# Side-chain requirements of a minibinder interface with lmo1535

The target was the probable transcriptional regulatory protein lmo1535.

Target sequence: MSGHSKWNNIQGRKNAQDSKRSKVFQKLAREIFVAAKKGPDPSLNPSLRLVMDKAKAVNMPNDNIKRAIDKASGNTSGENYDEVTYEGYAPGGIAVLVHALTDNKNRTSTNVRVAFNKNGGSLGETGSVSYMFDRKGYLVILREGLTVDEEEFMLEAIEAGADDVEVSEDVFEIFTDPATFSEVKEALQEAGYTFATAELSMFPTVYNEIAENNQTQFDKMLEALEDDDDVQEVYTNAEIN

Starting minibinder sequence: RSRMPRRFRRLLRRFLRFLSSSGSGSSGRVRRRMRERIRRLMDDYDPDDPSDRRQFRRLTRFLFRFFSRRRRRRRRR

Co-folded model of the target and the binder:
Amino acid sequence: MSGHSKWNNIQGRKNAQDSKRSKVFQKLAREIFVAAKKGPDPSLNPSLRLVMDKAKAVNMPNDNIKRAIDKASGNTSGENYDEVTYEGYAPGGIAVLVHALTDNKNRTSTNVRVAFNKNGGSLGETGSVSYMFDRKGYLVILREGLTVDEEEFMLEAIEAGADDVEVSEDVFEIFTDPATFSEVKEALQEAGYTFATAELSMFPTVYNEIAENNQTQFDKMLEALEDDDDVQEVYTNAEIN
Amino acid sequence: RSRMPRRFRRLLRRFLRFLSSSGSGSSGRVRRRMRERIRRLMDDYDPDDPSDRRQFRRLTRFLFRFFSRRRRRRRRR
């Protein structure tokens, strides 16, 4: 690891996507809609609470969040999204996992396959790369303005129930079991910390380096996948240099 | 009677000594609770219990990273 956090690598890619703020909010609205189908009250609906926290971390307006919840509760006319995962490889054998919410699996499958094939990759079958990823709770705290000693923070996070803590120059990254994520998040909030990221995510067990001559195709593939309206998240085991 | 690997048991004892020293930390409560949890695990570890195996793995990863960072800091002086 080059001394940069996983968060910095993710933010570099998402900053390009953040220049398209309306698309980020549209994707979050779809996630909120799907979660709110189970009930509109976040105190009784943990999935909705998680996705609302994710939306608040990126400053999605409260009115947009409310409209997505209300849409799930009051209007059932036809919107029914399926959760679909696509798995494959980018150039250089880099594993890619694509999470989608779609009302038309044929459209999404076609578009995702084109994104892979046009950019030197290939889709595989279900299970071909998913075993390379672990689902984890992920919390990020910016160190700017904090005076807590690194080791004392590490002790505090582990005592709160975190599985692991990674310390970088600019952030603390906290990893949890999905089942204890809310408990750890609440304990750290009670201790006075605020989060730049608070979500369940997928992390590779082993990172692979991208050869320089594959970098442009890899970047174009990720851009095409992340620009697709049905794609919610793209995960890779690429190590960014 | 402990079924915990001897290497890990030594690592936990090393960490208990660290938690008991007057370190840079301000939180005696966090250190005390951590010592209690570690002692409970050392006394009652059951390798057939999935919860105990999860705690063992979690602490092993944390302690390896924790002590590795301390070694790097001393070498940078």

All structures and outcomes described here were computed, and no binding was measured.

## The contact faces of helices 2 and 3

In round 1, the binder substitutions S24R and R65Q ranked worse than the starting design. S24, in a loop, had only grazed target D149 and E152, whereas R65 in helix 3 had formed a salt bridge with target D164. The variant could not be placed reliably on the target. Loss of the charge pair was a plausible cause, although the two substitutions were not tested separately.

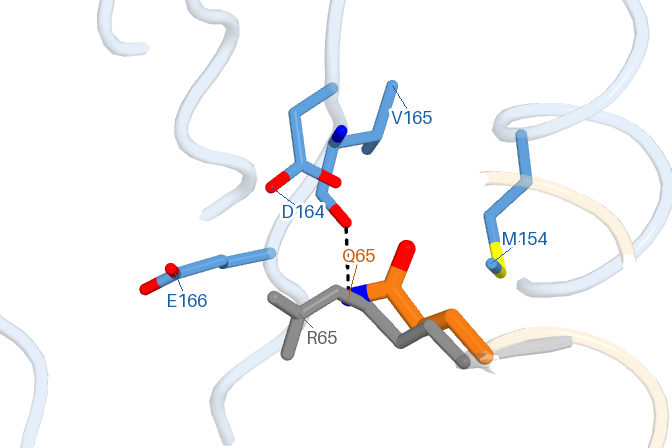
Binder R65Q near target D164 and E166, with the old side chain in gray, the new one in orange and target residues in blue. These views use one predicted model apiece and draw its polar contacts as dashes; the discussion ignores those that don't recur across predictions.

Round 2 introduced F66I alone, which was predicted to destabilize the complex. The phenylalanine in helix 3 had rested against target E151 and M154, and with isoleucine no dependable binding mode emerged. A shorter, β-branched side chain probably could not cover the surface that the ring had reached.

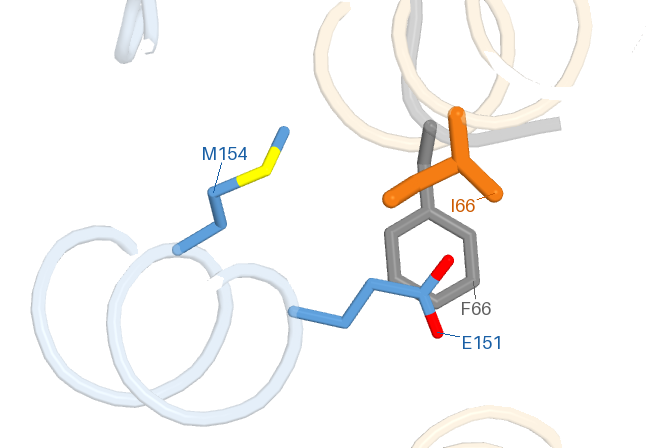
Binder F66I beside target E151 and M154.

Round 3 combined R31K with F66I and was inferior to the starting design by the score. R31 in helix 2 had formed a salt bridge with target E152. Lysine preserved the charge, but the model was too uncertain to show whether the bridge survived. Since F66I was unfavorable by itself, little could be learned about R31K.

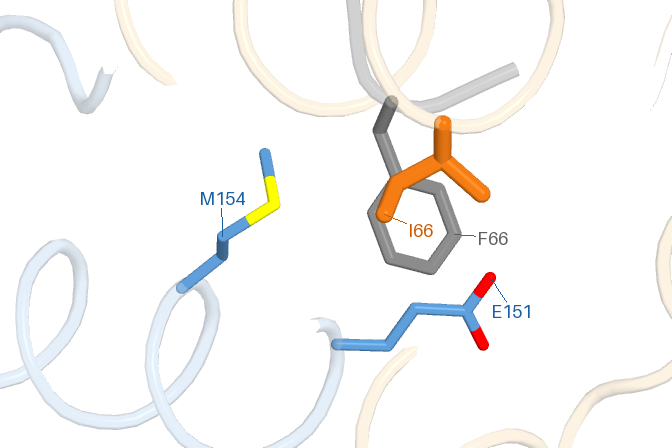
Binder F66I in the round 3 variant, with target E151 and M154.

R33K, R37Q and F62Y, made together in round 4, ranked worse. Both helix 2 arginines had paired with the carboxylate of target E159, and R37 had also hydrogen-bonded to its backbone. F62 in helix 3 had covered a hydrophobic patch formed by target M154, L155 and I158. The variant had no reliable pose. Weaker charge pairing or a hydroxyl pressed against nonpolar surface could each have contributed.

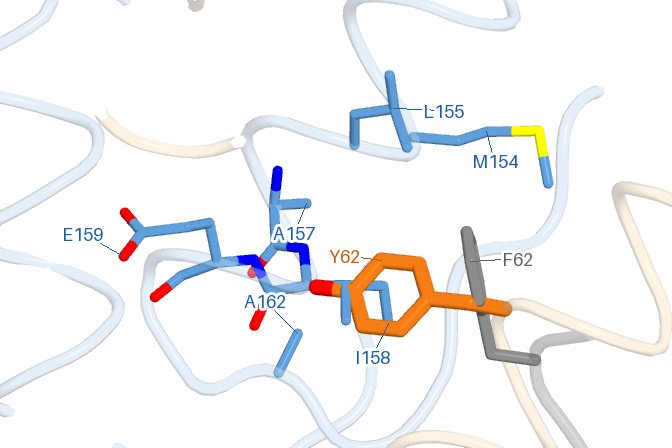
Binder F62Y, superimposed on the earlier pose, near target M154, L155 and I158.

In round 5, M34L, R69L and R77Q were predicted to stabilize the complex, and this variant became the current lead. In helix 2, L34 kept the methionine's contacts with target I158 and E159 and also reached L155. In helix 3, R69 had formed a salt bridge with target E150, touched M154 and V167, and hydrogen-bonded to the V167 backbone; L69 instead lay against E150 and E151. The binder's terminal residue 77 made no persistent contact in either form.

Elsewhere, binder S27 gained a hydrogen bond to target E152, while binder R31 and R58 settled against target L155 and I158, respectively. Fuller coverage of the hydrophobic patch may have outweighed the lost polar interactions, but no single substitution could be credited.

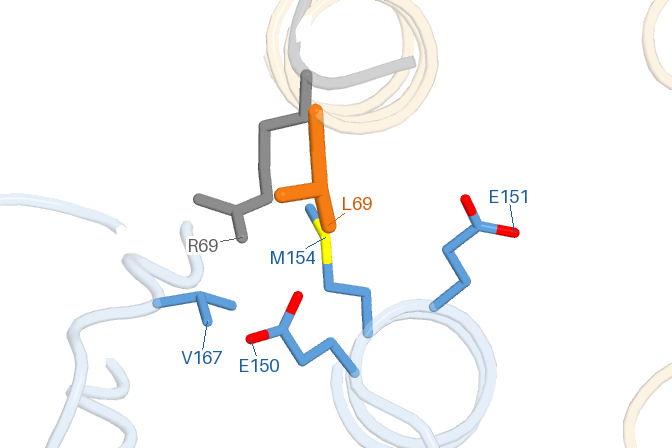
Binder R69L among target E150, E151, M154 and V167.

## Contacts along the target helix from E150 to E159

Round 6 applied V30L, R37K and R70Y to the current lead and ranked far worse. V30 in helix 2 had fitted against target L155, E156 and E159, and binder R37 had bonded to the E159 backbone. R70 in helix 3 had lain along target E151 and formed a salt bridge with it. Tyrosine could not supply that charge, which offered one explanation, though the new contacts could not be established.

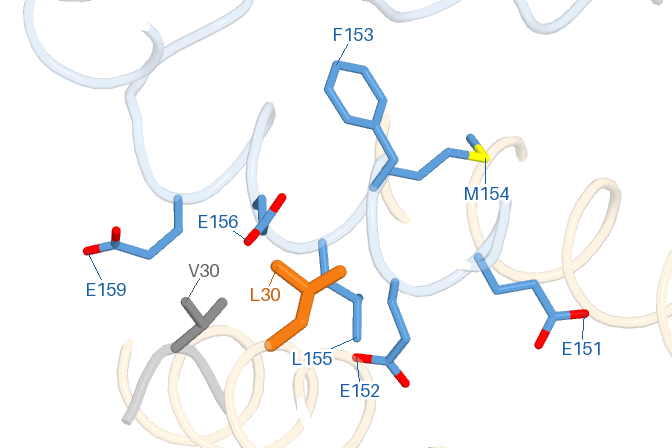
Binder V30L, laid onto the earlier pose, near target L155, E156 and E159.

G28P, F66I and L69M followed in round 7 and were predicted to destabilize the complex greatly. G28 in helix 2 had made no lasting contact, binder F66 had covered target E151, M154 and L155, and binder L69 had adjoined E150 and E151. No credible pose was obtained. F66I was already suspect from round 2, and proline may additionally have constrained the backbone.

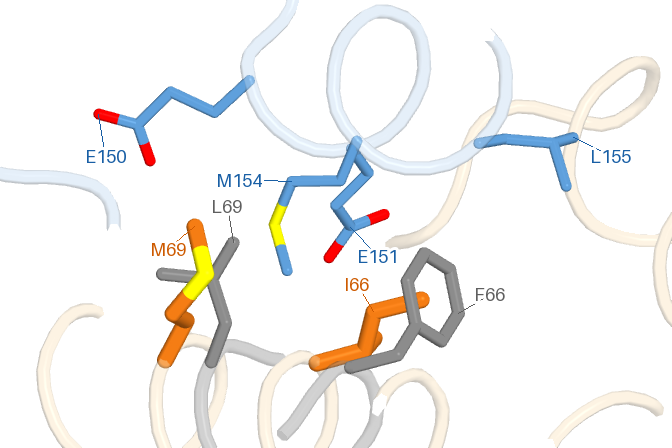
Binder L69M and F66I with target E150, E151, M154 and L155.

The round 8 variant, carrying F15L, R61L and F62Y, was far inferior by the score. F15 in helix 1 had touched target L155, R61 in helix 3 had leaned on target D164, and binder F62 had occupied the hydrophobic patch. The variant's placement was uncertain. Its sharing F62Y with round 4 suggested that the hydroxyl was poorly tolerated, although tyrosine was never tested alone.

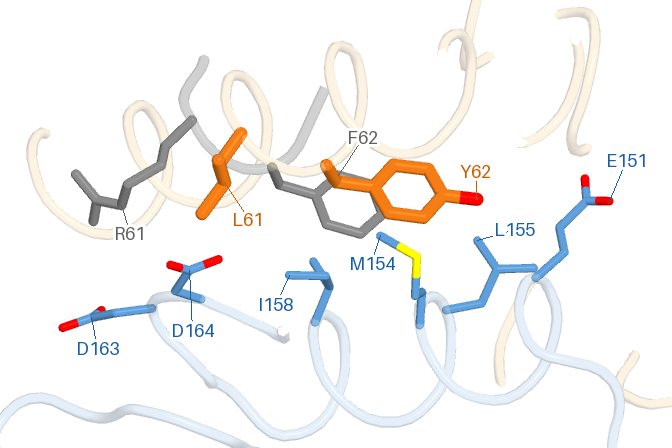
Binder F62Y and R61L near target M154, L155, I158 and D164.

Round 9 brought together L34K, R61K and F66L, which ranked far worse. Binder L34 had contacted target L155, I158 and E159, while binder R61 had met D164 and binder F66 had spanned E151, M154 and L155. Without a trustworthy model of the variant, the cause could only be inferred: a charge beside the hydrophobic patch, removal of the ring at position 66, or both.

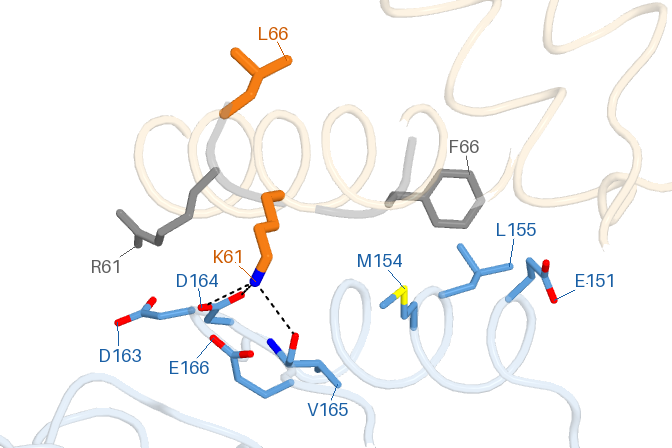
Binder R61K and F66L near target E151, M154, L155 and D164.

R70H, the sole substitution in round 10, was predicted to destabilize the complex severely. The arginine had provided both packing and a salt bridge at target E151, and without it the binder found no well-defined position. Histidine, being shorter and mostly uncharged at neutral pH, probably lacked the reach and charge that this site favored.

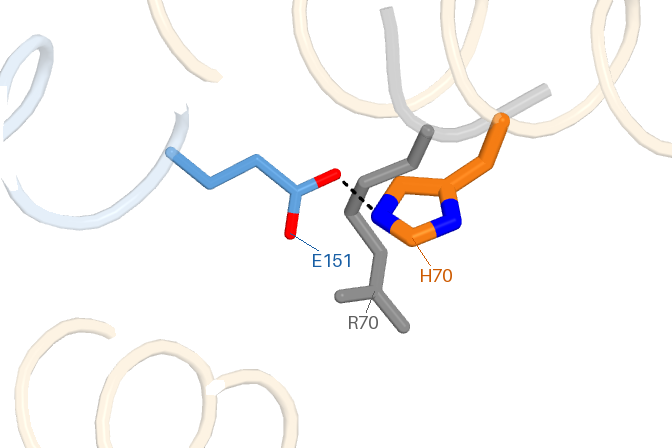
Binder R70H beside target E151.

Round 11 paired F62L with R70H and ranked far worse than the current lead. Binder L62 retained the phenylalanine's contacts with target M154, L155 and I158, but H70 no longer held E151, and the binder shifted. Binder F15 and L19 left target L155, and binder S27 lost its hydrogen bond to E152. In exchange, binder R29 and V30 engaged target E152, and binder R33 reached L155. Given round 10, R70H was the likelier cause of the decline.

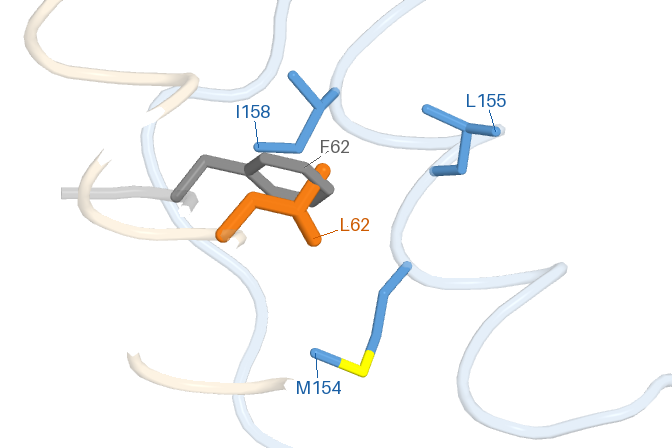
Binder F62L against target M154, L155 and I158.

## The acidic rim and positions beyond it

In round 12, L41F and Q55E were superior by the score, and both were carried into the current lead. Neither position 41 in helix 2 nor position 55 in helix 3 made sustained contact with the target before or after substitution. The contacts therefore did not explain the gain.

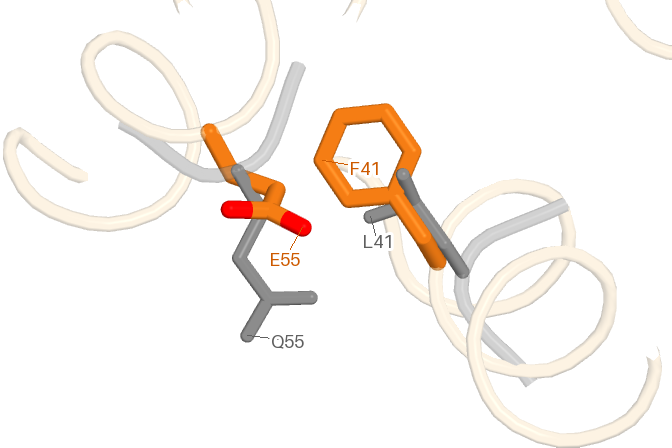
Binder L41F and Q55E, with no target residue close enough to be drawn.

Round 13 tested V30L, R61W and L69Y, which ranked about level with the current lead and were not retained. Binder L30 kept the valine's contacts with target L155, E156 and E159. Where R61 had only brushed target D163, W61 packed against D164 and hydrogen-bonded to it. Y69 kept the leucine's contacts, added a hydrogen bond to target E150 and extended to M154 and V167.

Binder L59 also gained contact with target I158, but binder R33 and R65 lost packing against target E159 and E166, respectively. These changes may have offset one another. The result also made V30L an unlikely explanation for round 6.

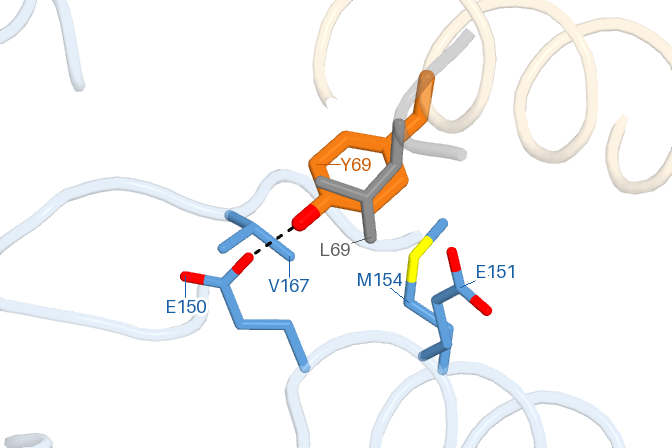
Binder L69Y among target E150, E151, M154 and V167.

With R33W alone, the round 14 design ranked far worse. The arginine had lain against target E159, and the tryptophan variant could not be positioned with confidence. A bulky, neutral ring was presumably a poor replacement for a flexible cation beside this acidic residue.

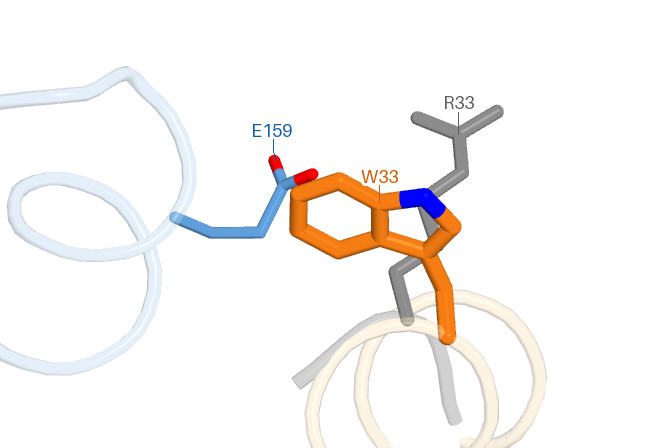
Binder R33W, superimposed on the earlier pose, beside target E159.

F18R and R65S, in round 15, were predicted to destabilize the complex strongly. In helix 1, position 18 exchanged packing against target L155 for a salt bridge with E151. Binder R65 had packed and formed salt bridges with target D164 and E166, whereas serine offered only a hydrogen bond to D164. Binder L69 reached target V167, but binder R33, R70 and R73 lost packing contacts. The new salt bridge apparently did not compensate for the losses at the patch and rim.

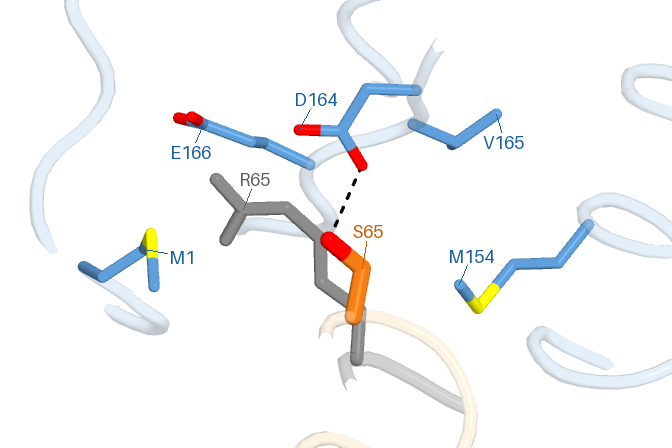
Binder R65S near target D164, V165 and E166.

Round 16 comprised F18Y, R37F and L69R and proved far inferior by the score. Binder Y18 hydrogen-bonded to target E151 instead of covering L155, and F37 lost the arginine's bond to the target E159 backbone without gaining a stable contact. Restoring R69 recovered the salt bridge to target E150 and the contacts with M154 and V167, while binder R73 ceased to pack against E151. The losses at positions 18 and 37 were plausible causes, but the reversion could not be excluded.

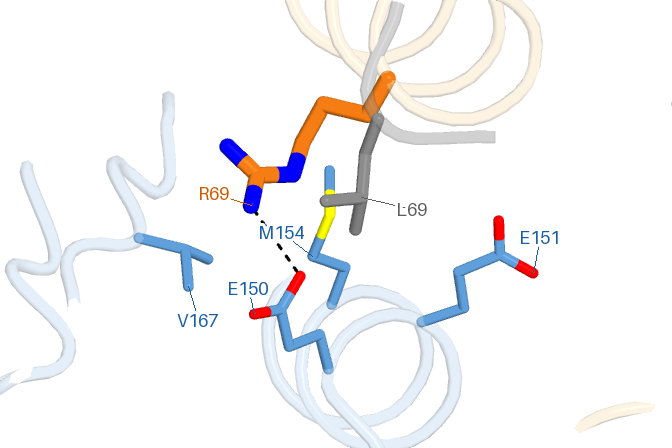
Binder L69R among target E150, E151, M154 and V167.

## Position 62 and outlying residues

In round 17, F62L alone ranked better and was incorporated into the current lead. F62 had contacted target M154 and I158; the leucine kept I158 and met D163 and D164 in the adjoining strand, while binder R58 stopped packing against I158. A smaller nonpolar side chain may have let helix 3 fit more closely against that strand. This supported attributing round 11 to R70H, although the two backgrounds differed.

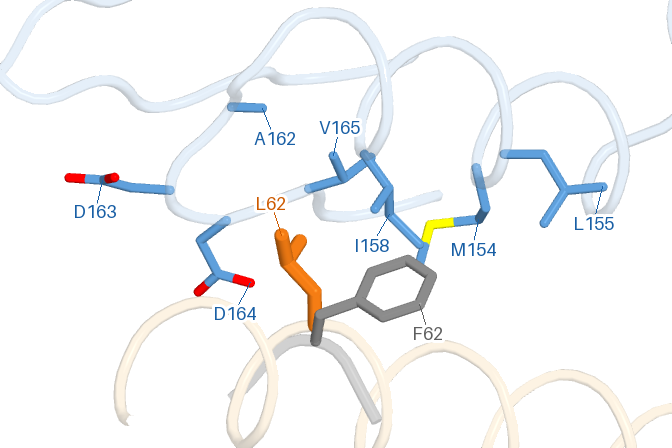
Binder F62L near target M154, I158, D163 and D164.

G25T, D43E and F64H left the ranking essentially unchanged in round 18 and were not adopted. Loop residue G25 had made marginal contact with target E152, which threonine did not maintain. Position 43 in helix 2 and position 64 in helix 3 had no consistent target contact in either form, in keeping with the neutral outcome.

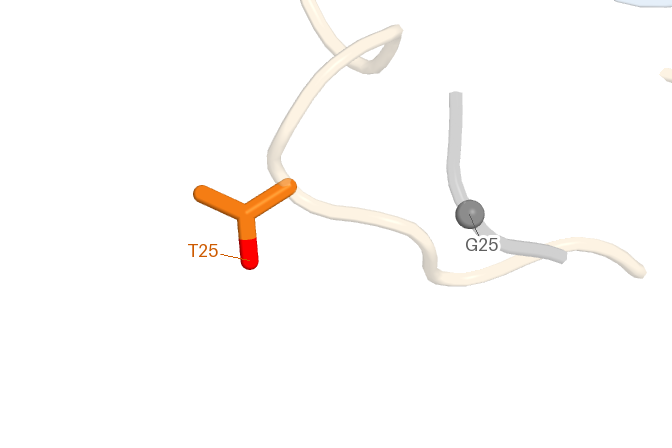
Binder G25T, with the old binder laid onto the new pose and no target residue near enough to be drawn.

## The interface as a whole

The best design was that of round 17, which carried M34L, L41F, Q55E, F62L, R69L and R77Q. It ranked far better than the starting design, and its interface was predicted with confidence.

Final sequence: RSRMPRRFRRLLRRFLRFLSSSGSGSSGRVRRRLRERIRRFMDDYDPDDPSDRREFRRLTRLLFRFFSLRRRRRRRQ

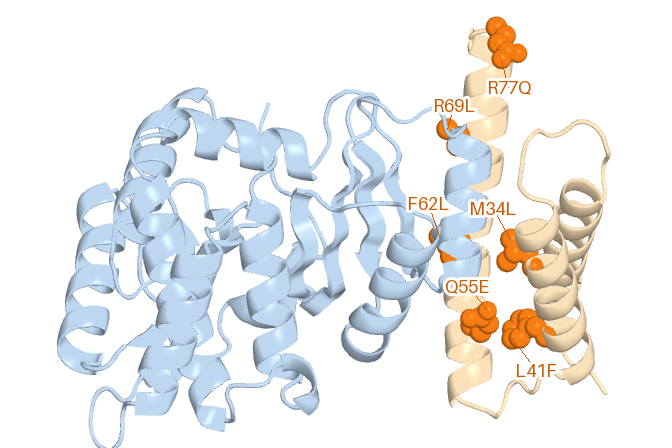
The final complex, with the target in pale blue, the binder in pale orange and side chains that differ from the start as orange spheres.

The predictions favored nonpolar coverage of target M154, L155 and I158, supplied by binder F15, F18, L19, V30, L34, L62 and F66. Shape mattered within this core, since single substitutions favored leucine over phenylalanine at position 62 but phenylalanine over isoleucine at position 66. At its edge, position 69 accommodated leucine or, alongside other substitutions, tyrosine.

Around the core, the predictions favored long, positively charged side chains. Binder R70 and R73 paired with target E151, R33 with target E159, and R65 with target D164 and E166, while binder R37, R58 and R61 hydrogen-bonded to the target backbone. The clearest substitutions to avoid were R70H, R33W and F66I, each unfavorable alone. On the weaker evidence of combined substitutions, the predictions also disfavored replacing R37 or R65, or placing a charge or hydroxyl at core positions 18, 34 or 62.